Client: My target is a UvdE-family UV endonuclease from Paenibacillus, possibly just one domain: MTLENDDKTFTAQETLAVCQNLGVPMVLDIHHQWVNNDGEKPWELWSDILKTWQGNLAQADATLDQPLPPKIHVSSPKSPTELRSHADGVEVAPLLAFLREIAPYTPALDVMIEAKSKDTALFDLMKDLSNFSEEGVKILSEASVEVLA

My starting minibinder is: MIRVYFFMRLSGGGFILSIIKNGNPETLRFEADDDDDDDDDVSVYAEPLEGDIVLAYIRNGNRLVRLRVTRREYRQIIRRFRRVQ

Here is the predicted structure of the unmutated complex.
């Protein structure tokens, strides 16, 4: 069982507090946090969010030698006011800023892209990421990257 | 440094996902078919094969993909298909 912050009701801080009380992992949604927040940057919560992935419920199969990575979600805009000319995919700049901030203490991350109406969203994001190859971004596969801090 | 592994559902029920397999990042791609129902239930299950290796199955409708993966790799796969709910 995991909980995710949304774009209207529960901010990332509120969701984190519930996850900490219940001992369940928090899935941070970057785009939801961007439009619905308490004034914080998303990486400011990350060390506490990461701790929610290190508890017994998150690692229920104790036979694994190493823990599974934490998971975040990256969504496309959902409102008419966000369907402007840039509605073609996932915005690389906010994602990359987040990744660089957490990279020193987060060795791996699973990212789910929730852009059902845009089959090319992941391809476009990977192409955008490839433009940062001289700035610490290394393409590892069609759907994975490595980011230096 | 951070390694990032993406997952995305495609229209028509296909998927793109990345895992670590044999120490290397690998991308697995499920072809979408002509079915427009992208909310189809996907079954992910496995049976023991040898030691830490399992035979994983990803079923979407009538299509089935089989993979020989470690238990850790299998856990990565099932996490891709679990939604936050």
């Amino acid at each position: 069982m995991t909980l995710e912050n949304d774009d209207k009701t529960f901010t990332a801080q509120e969701t984190l507090a519930v996850c900490q009380n219940l001992g369940v992992p928090m899935v941070l949604d970057i785009h939801h946090q961007w439009v619905n927040n308490d004034g914080e940057k998303p990486w400011e919560l990350w060390s506490d969010i990461l701790k929610t992935w290190q508890g017994n419920l998150a690692q229920a199969d104790a036979t694994l030698d190493q823990p599974l990575p934490p998971k975040i979600h990256v969504s496309s805009p959902k409102s008419p006011t966000e369907l402007r000319s840039h509605a073609d995919g996932v915005e690389v700049a906010p994602l990359l800023a987040f990744l660089r901030e957490i990279a020193p203490y987060t060795p791996a991350l699973d990212v789910m892209i929730e852009a059902k109406s845009k089959d090319t969203a992941l391809f476009d994001l990977m192409k955008d990421l490839s433009n940062f190859s001289e700035e610490g971004v290394k393409i590892l596969s069609e759907a994975s990257v490595e980011v230096l801090a | 440094m951070i390694r990032v592994y993406f997952f995305m559902r495609l229209s028509g029920g296909g998927f793109i996902l990345s895992i670590i397999k044999n120490g290397n990042p690998e991308t697995l791609r499920f072809e979408a078919d002509d079915d427009d129902d992208d909310d189809d239930d996907v079954s992910v299950y496995a049976e023991p094969l040898e030691g830490d290796i399992v035979l994983a199955y990803i079923r979407n409708g009538n299509r089935l993909v089989r993979l020989r993966v470690t238990r850790r790799e299998y856990r990565q796969i099932i996490r891709r298909f679990r939604r936050v709910q």

Where does it sit?

Consultant: Its first strand pairs with two target segments, around L109–I113 and A143–V147, while its helix lies near target L68 and D110. The structures, and the binding verdicts drawn from them, are computed rather than measured. Each candidate carries mutations in the binder and is compared with the parent, the best design so far.

Client: In the first strand, I2 nestles among target L99, I102, L109 and V147. Is complex formation favoured or disfavoured by I2L?

Consultant: Neither, in the prediction, so the parent stays. Leucine keeps the backbone hydrogen bond to V147 and most of the packing, suggesting that either aliphatic shape fits.

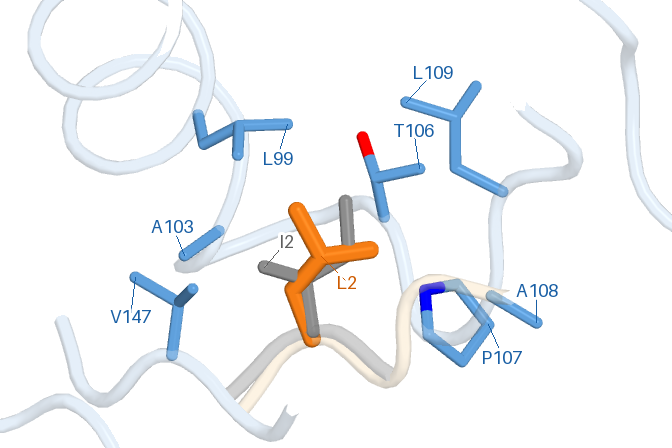
I2L near target L99, L109 and V147, with the old side chain gray, the new one orange and target residues blue. The close-ups each come from a single predicted structure, whose polar contacts are dashed; the discussion ignores those that don't recur across predictions.

Client: S11, further along, hydrogen-bonds to target D119. How does S11N affect the thermodynamic favourability of binding?

Consultant: It is predicted to be about the same, and the parent stays. Asparagine only grazes target K116 and D119, so the serine's bonds appear dispensable.

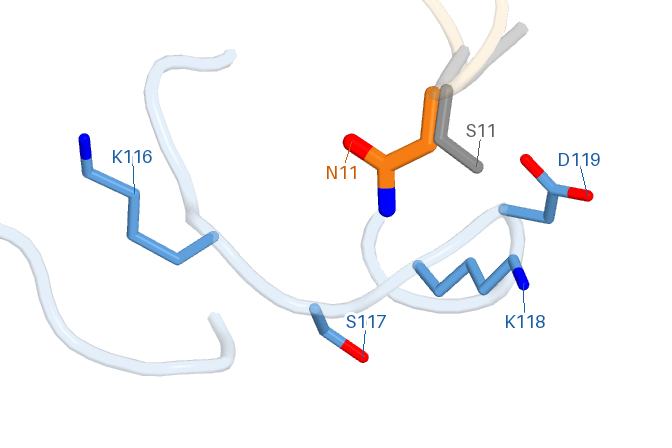
S11N beside target K116 and D119.

Client: First-strand F7 rests on target M112, and second-strand S18 on target A143. Would ordering F7Y with S18L give me a better binder?

Consultant: No, a worse one is predicted, so both are dropped. The candidate cannot be placed reliably on the target, leaving no contacts to explain the loss or single out either mutation.

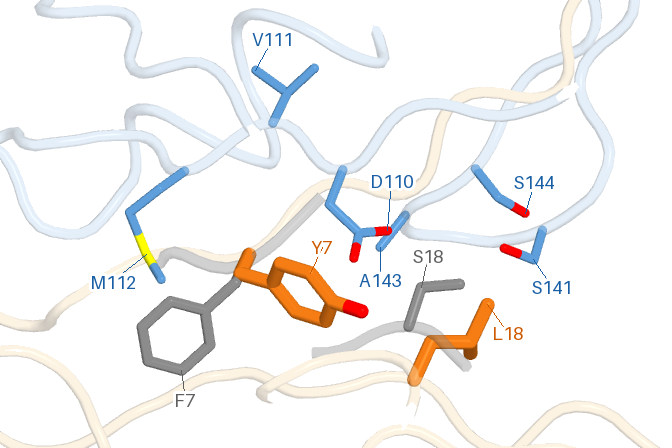
F7Y and S18L with target D110, M112 and A143.

Client: Y5 pairs with target L109 and V111 and touches S144, while M8 contacts target I113, A115, D119, A121 and L122. Does binding survive Y5R with M8T intact?

Consultant: No, predicted binding weakens, and the parent stays. R5 gains a salt bridge to target D110, but T8 reaches only D119 and L122. Lost packing may outweigh the new charge pair, though the two effects cannot be separated.

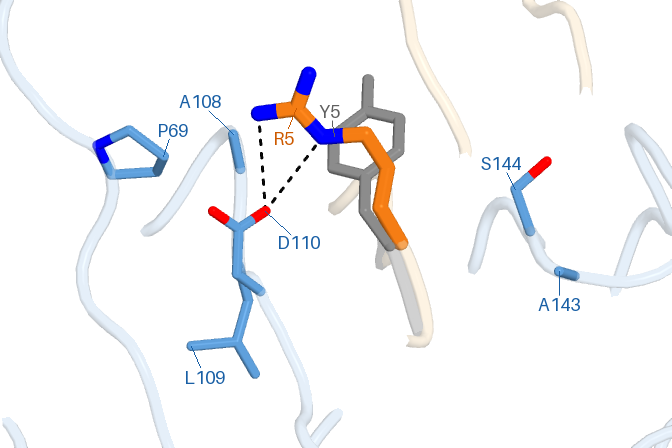
Y5R near target L109, D110 and S144.

Client: Characterise the effect of M8Q, at that same site, with A32P, in a loop lacking steady target contact.

Consultant: Favourable: predicted binding improves, and this becomes the parent. Q8 still lies against target I113 and L122 and adds hydrogen bonds to the backbone of K118 and L122. P32 makes no lasting contact. An amide plausibly suits this partly polar spot, but the proline could also contribute.

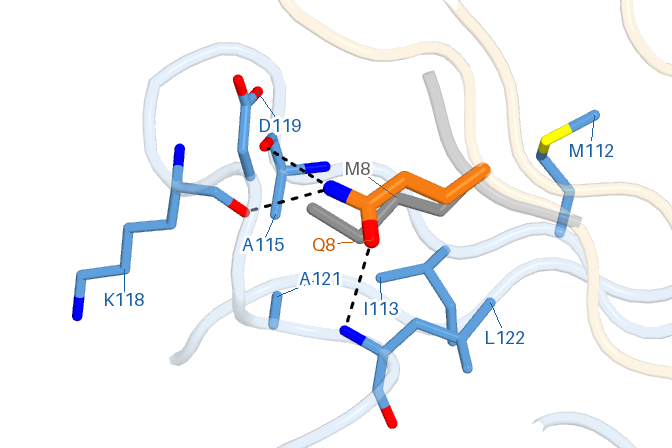
M8Q among target I113, K118 and L122.

Client: I2 occupies its hydrophobic pocket, and R3 pairs with target P107 and L109 while touching L140. Is complex formation favoured by I2R with R3S?

Consultant: It is strongly disfavoured in the prediction, and neither is kept. The backbone bonds persist, but R2 loses most of the pocket contacts and S3 loses L140. Putting a charge in a greasy pocket is a likely cost, although neither mutation is isolated.

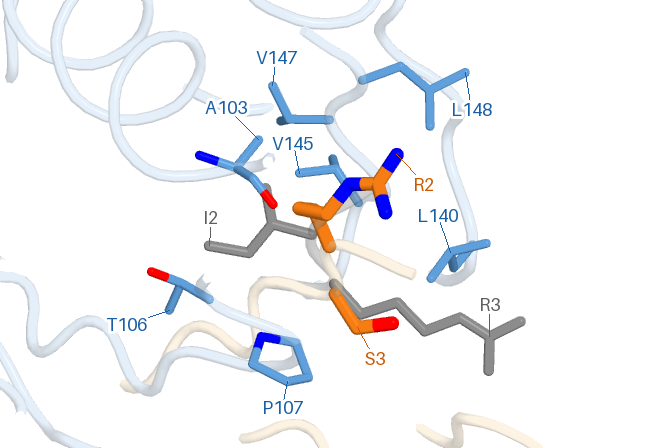
I2R and R3S near target A103, P107, L140 and V147.

Client: F6 is surrounded by target L95, V111, I113, L122, L125, M126 and L129. What does F6Y do to the favourability of binding?

Consultant: It goes down sharply in the model, so F6 stays. Tyrosine keeps nearly all those neighbours, losing L95. Its hydroxyl probably gives up water without finding a hydrogen-bond partner.

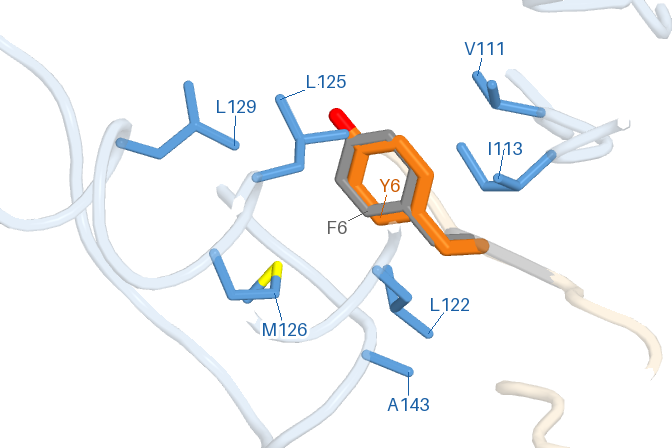
F6Y among target V111, I113, L125, M126 and L129.

Client: Back to R3, against target L140. Would ordering R3F alone give me a better binder?

Consultant: No, expect a worse one, so R3 stays. The ring keeps L140 and adds target A108 and E146. Arginine may simply suit the neighbourhood of acidic E146 better, despite the ring's extra contacts.

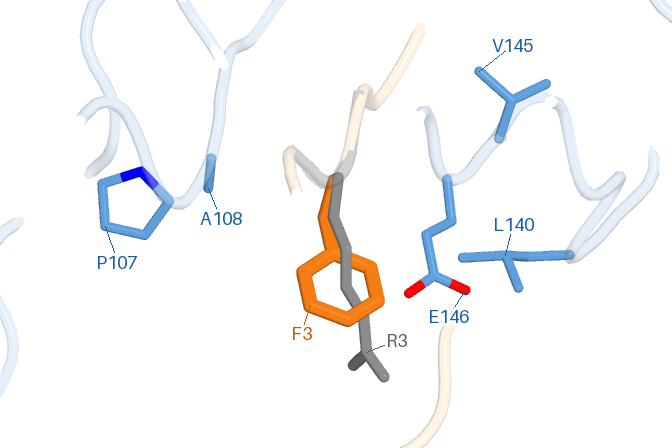
R3F beside target A108, L140 and E146.

Client: Third-strand P25 touches target L140. Helix residue R83 contacts target L68, P69 and K71 and forms a salt bridge with D110. Does binding survive P25V with R83S intact?

Consultant: No, it is predicted to weaken, and both are dropped. V25 still touches L140, whereas S83 has no stable contact. Losing the arginine's interactions seems the likelier cause, but the valine may share the blame.

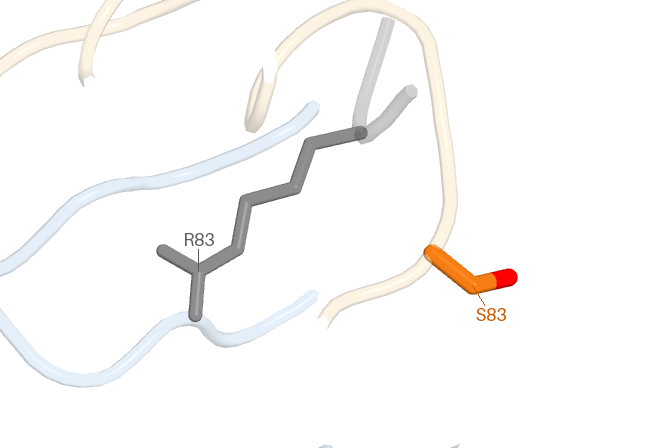
R83S, with the old binder laid onto the new pose and no target residue near enough to draw.

Client: Characterise the effect of Y5F, where tyrosine pairs with target L109 and V111 and leans on S144.

Consultant: Unfavourable: modelled binding suffers, and the parent stays. Phenylalanine keeps those contacts, so nothing local explains it. Elsewhere, contacts shift, including binder F7 losing target D110.

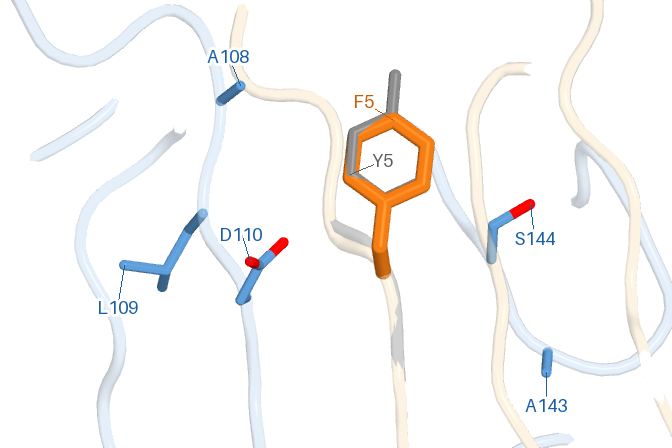
Y5F near target L109, D110 and S144.

Client: R80, in the helix, touches target L68 and makes a salt bridge with D110. Is complex formation favoured or disfavoured by R80L?

Consultant: Heavily disfavoured, by prediction, so R80 stays. Leucine lies against D110 but cannot balance its charge, which suggests that the salt bridge matters.

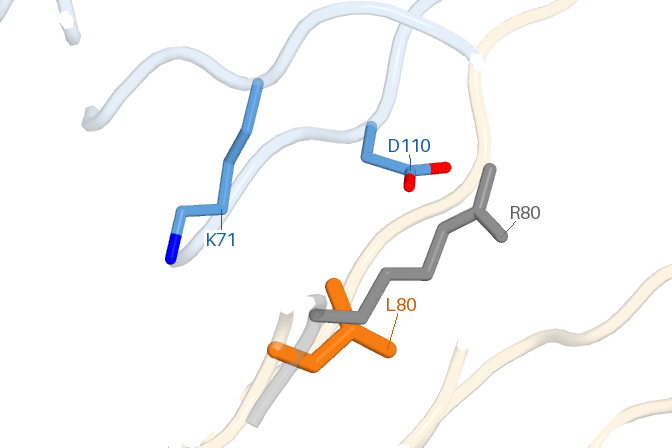
R80L with target K71 and D110, the old binder laid onto the new pose.

Client: R3 touches target L140, and Q8 bonds to the target backbone at K118 and L122. How do R3L and Q8N together affect the favourability of binding?

Consultant: The prediction has it falling steeply, and neither is kept. Binder L3 trades L140 for target E146, and the shorter N8 loses the bond to L122. Lost charge, lost reach or both could be responsible.

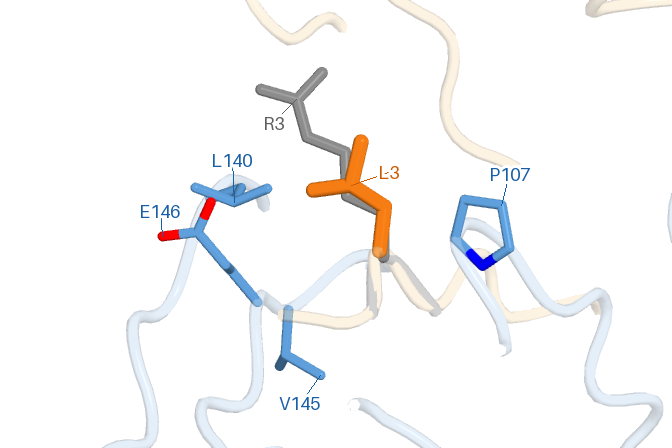
R3L near target P107, L140 and E146.

Client: E26, in the third strand, only brushes target S141. Would ordering E26R give me a better binder?

Consultant: No, an equivalent one is expected, so the parent stays. Arginine is just as peripheral, which probably explains why reversing the charge matters little.

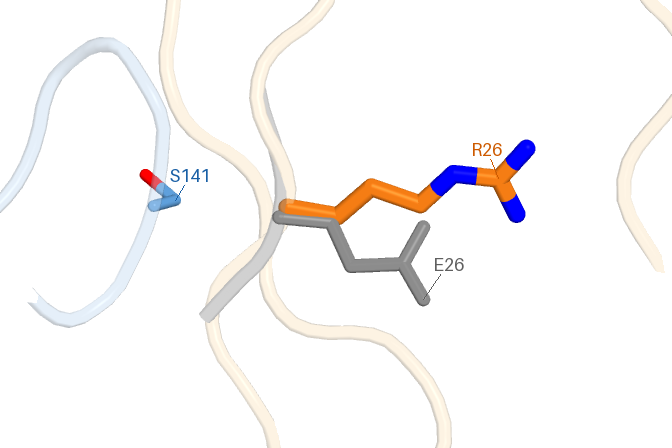
E26R beside target S141.

Client: First-strand L10 rests against target D119. Does binding survive L10W intact?

Consultant: No, predicted binding weakens greatly, and L10 stays. Tryptophan adds a hydrogen bond to the D119 backbone and reaches target F123, but binder T27 loses its hold on target A143. The bulky ring may disturb how the neighbouring strands sit.

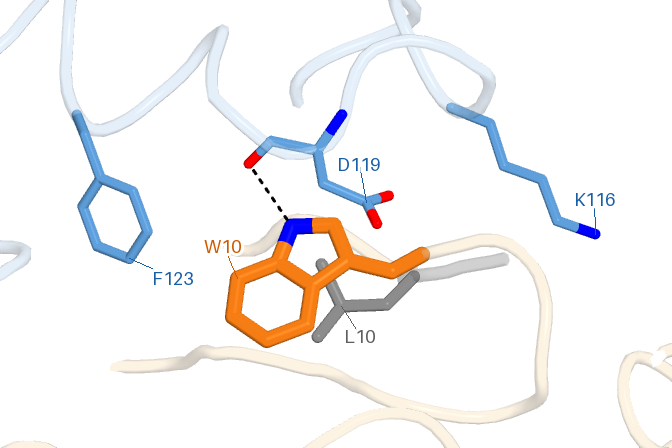
L10W with target K116, D119 and F123.

Client: F7 contacts target D110 and M112, and its backbone pairs with V111 and I113. Characterise the effect of F7L.

Consultant: Favourable: computed binding improves, making this the parent. Leucine keeps those contacts, and binder R80 now presses against D110 as well as bridging to it. The smaller side chain may let that arginine settle closer.

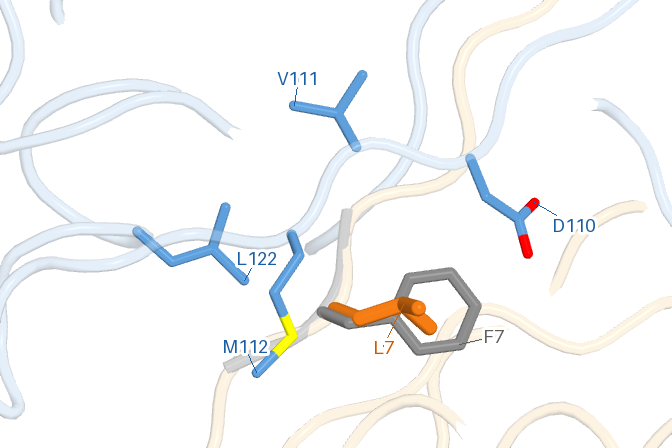
F7L beside target D110, V111 and M112.

Client: With L7 now against target D110 and M112, is complex formation favoured by L7R?

Consultant: It is predicted to be strongly disfavoured, so L7 stays. Arginine retains M112 and the backbone pairing, but loses contact with D110 and forms no salt bridge. With binder R80 and R83 already serving that acid, another positive charge may be unwelcome.

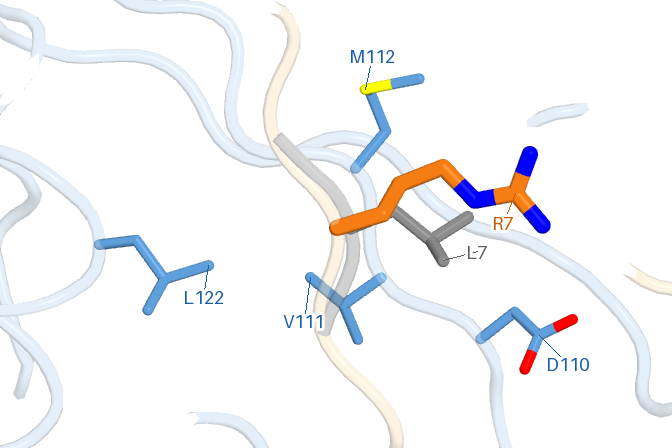
L7R beside target D110, V111 and M112.

Client: In this parent, Y5 touches target P69 and still pairs with L109 and V111. How does Y5F affect the favourability of binding now?

Consultant: It goes up in the prediction, and this candidate becomes the parent. F5 keeps the pairing and touches target S144 instead of P69. The same mutation is unfavourable alongside F7, so its effect appears to depend on position 7, though the contacts don't show why.

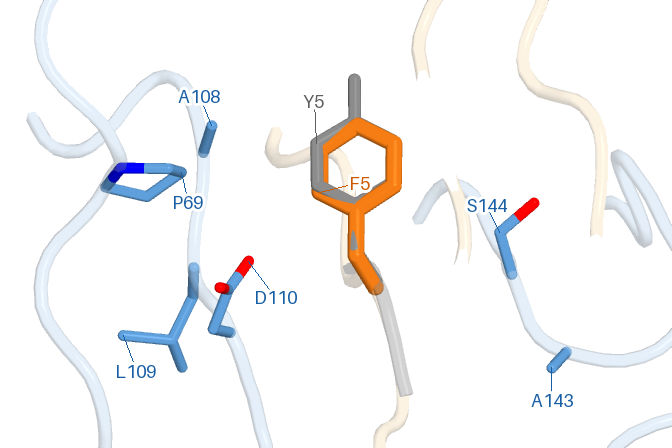
Y5F near target P69, L109 and S144.

Client: R9 is in the first strand but has no consistent target contact. Would ordering R9K give me a better binder?

Consultant: No, the prediction is for an equivalent one, and R9 stays. Lysine keeps the charge and likewise finds no steady partner, so presumably little changes.

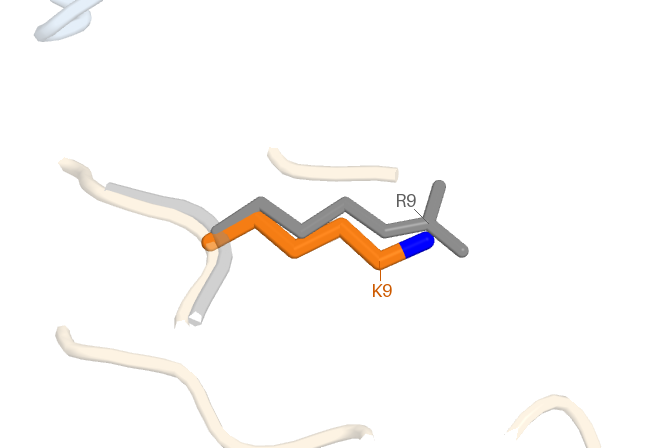
R9K, with no target residue close enough to show.

Client: In the helix, R72 touches target Q66 and R79 touches target L68. Does binding survive R72D with R79L intact?

Consultant: Yes, essentially intact as modelled, and the parent stays. D72 bonds to the backbone of target D65 while sitting near its like charge, and L79 meets target L64 and L68. Gains and costs may cancel, or this edge may contribute little.

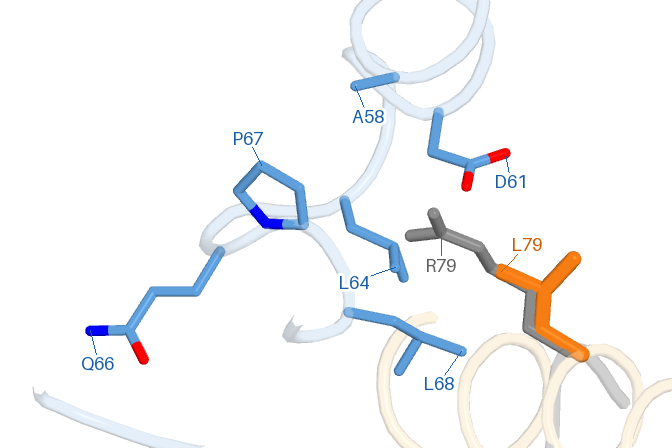
R79L near target L64, Q66 and L68.

Client: Which design comes out best overall?

Consultant: The one carrying Y5F, F7L, M8Q and A32P. It has a confidently modelled interface and is predicted to bind far better than the start: MIRVFFLQRLSGGGFILSIIKNGNPETLRFEPDDDDDDDDDVSVYAEPLEGDIVLAYIRNGNRLVRLRVTRREYRQIIRRFRRVQ

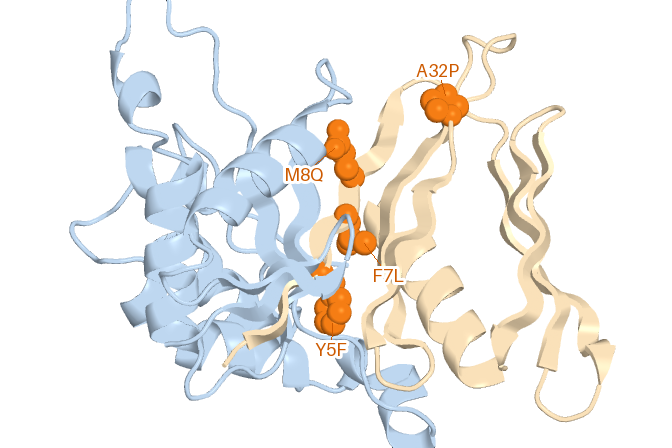
The final complex, with the target pale blue, the binder pale orange and the side chains changed from the start as orange spheres.

Client: What does this target want from a binder?

Consultant: The predictions favour a first strand that pairs with the target backbone on both sides and fills its hydrophobic pockets, with isoleucine or leucine at binder position 2 and phenylalanine at 6. They favour arginine at 3, leucine at 7 and 10, and phenylalanine at 5 once L7 is present. Glutamine at 8 reaches the target backbone, though its gain is only seen together with P32. On the helix, they favour arginine facing target D110 at 80 and probably 83.

They disfavour a hydroxyl at 6, arginine at 7, tryptophan at 10, leucine at 80 and probably a charge at 2. Positions 9, 11, 26, 72 and 79 tolerate the mutations tried. As R3F and L10W show, extra contacts alone need not improve predicted binding.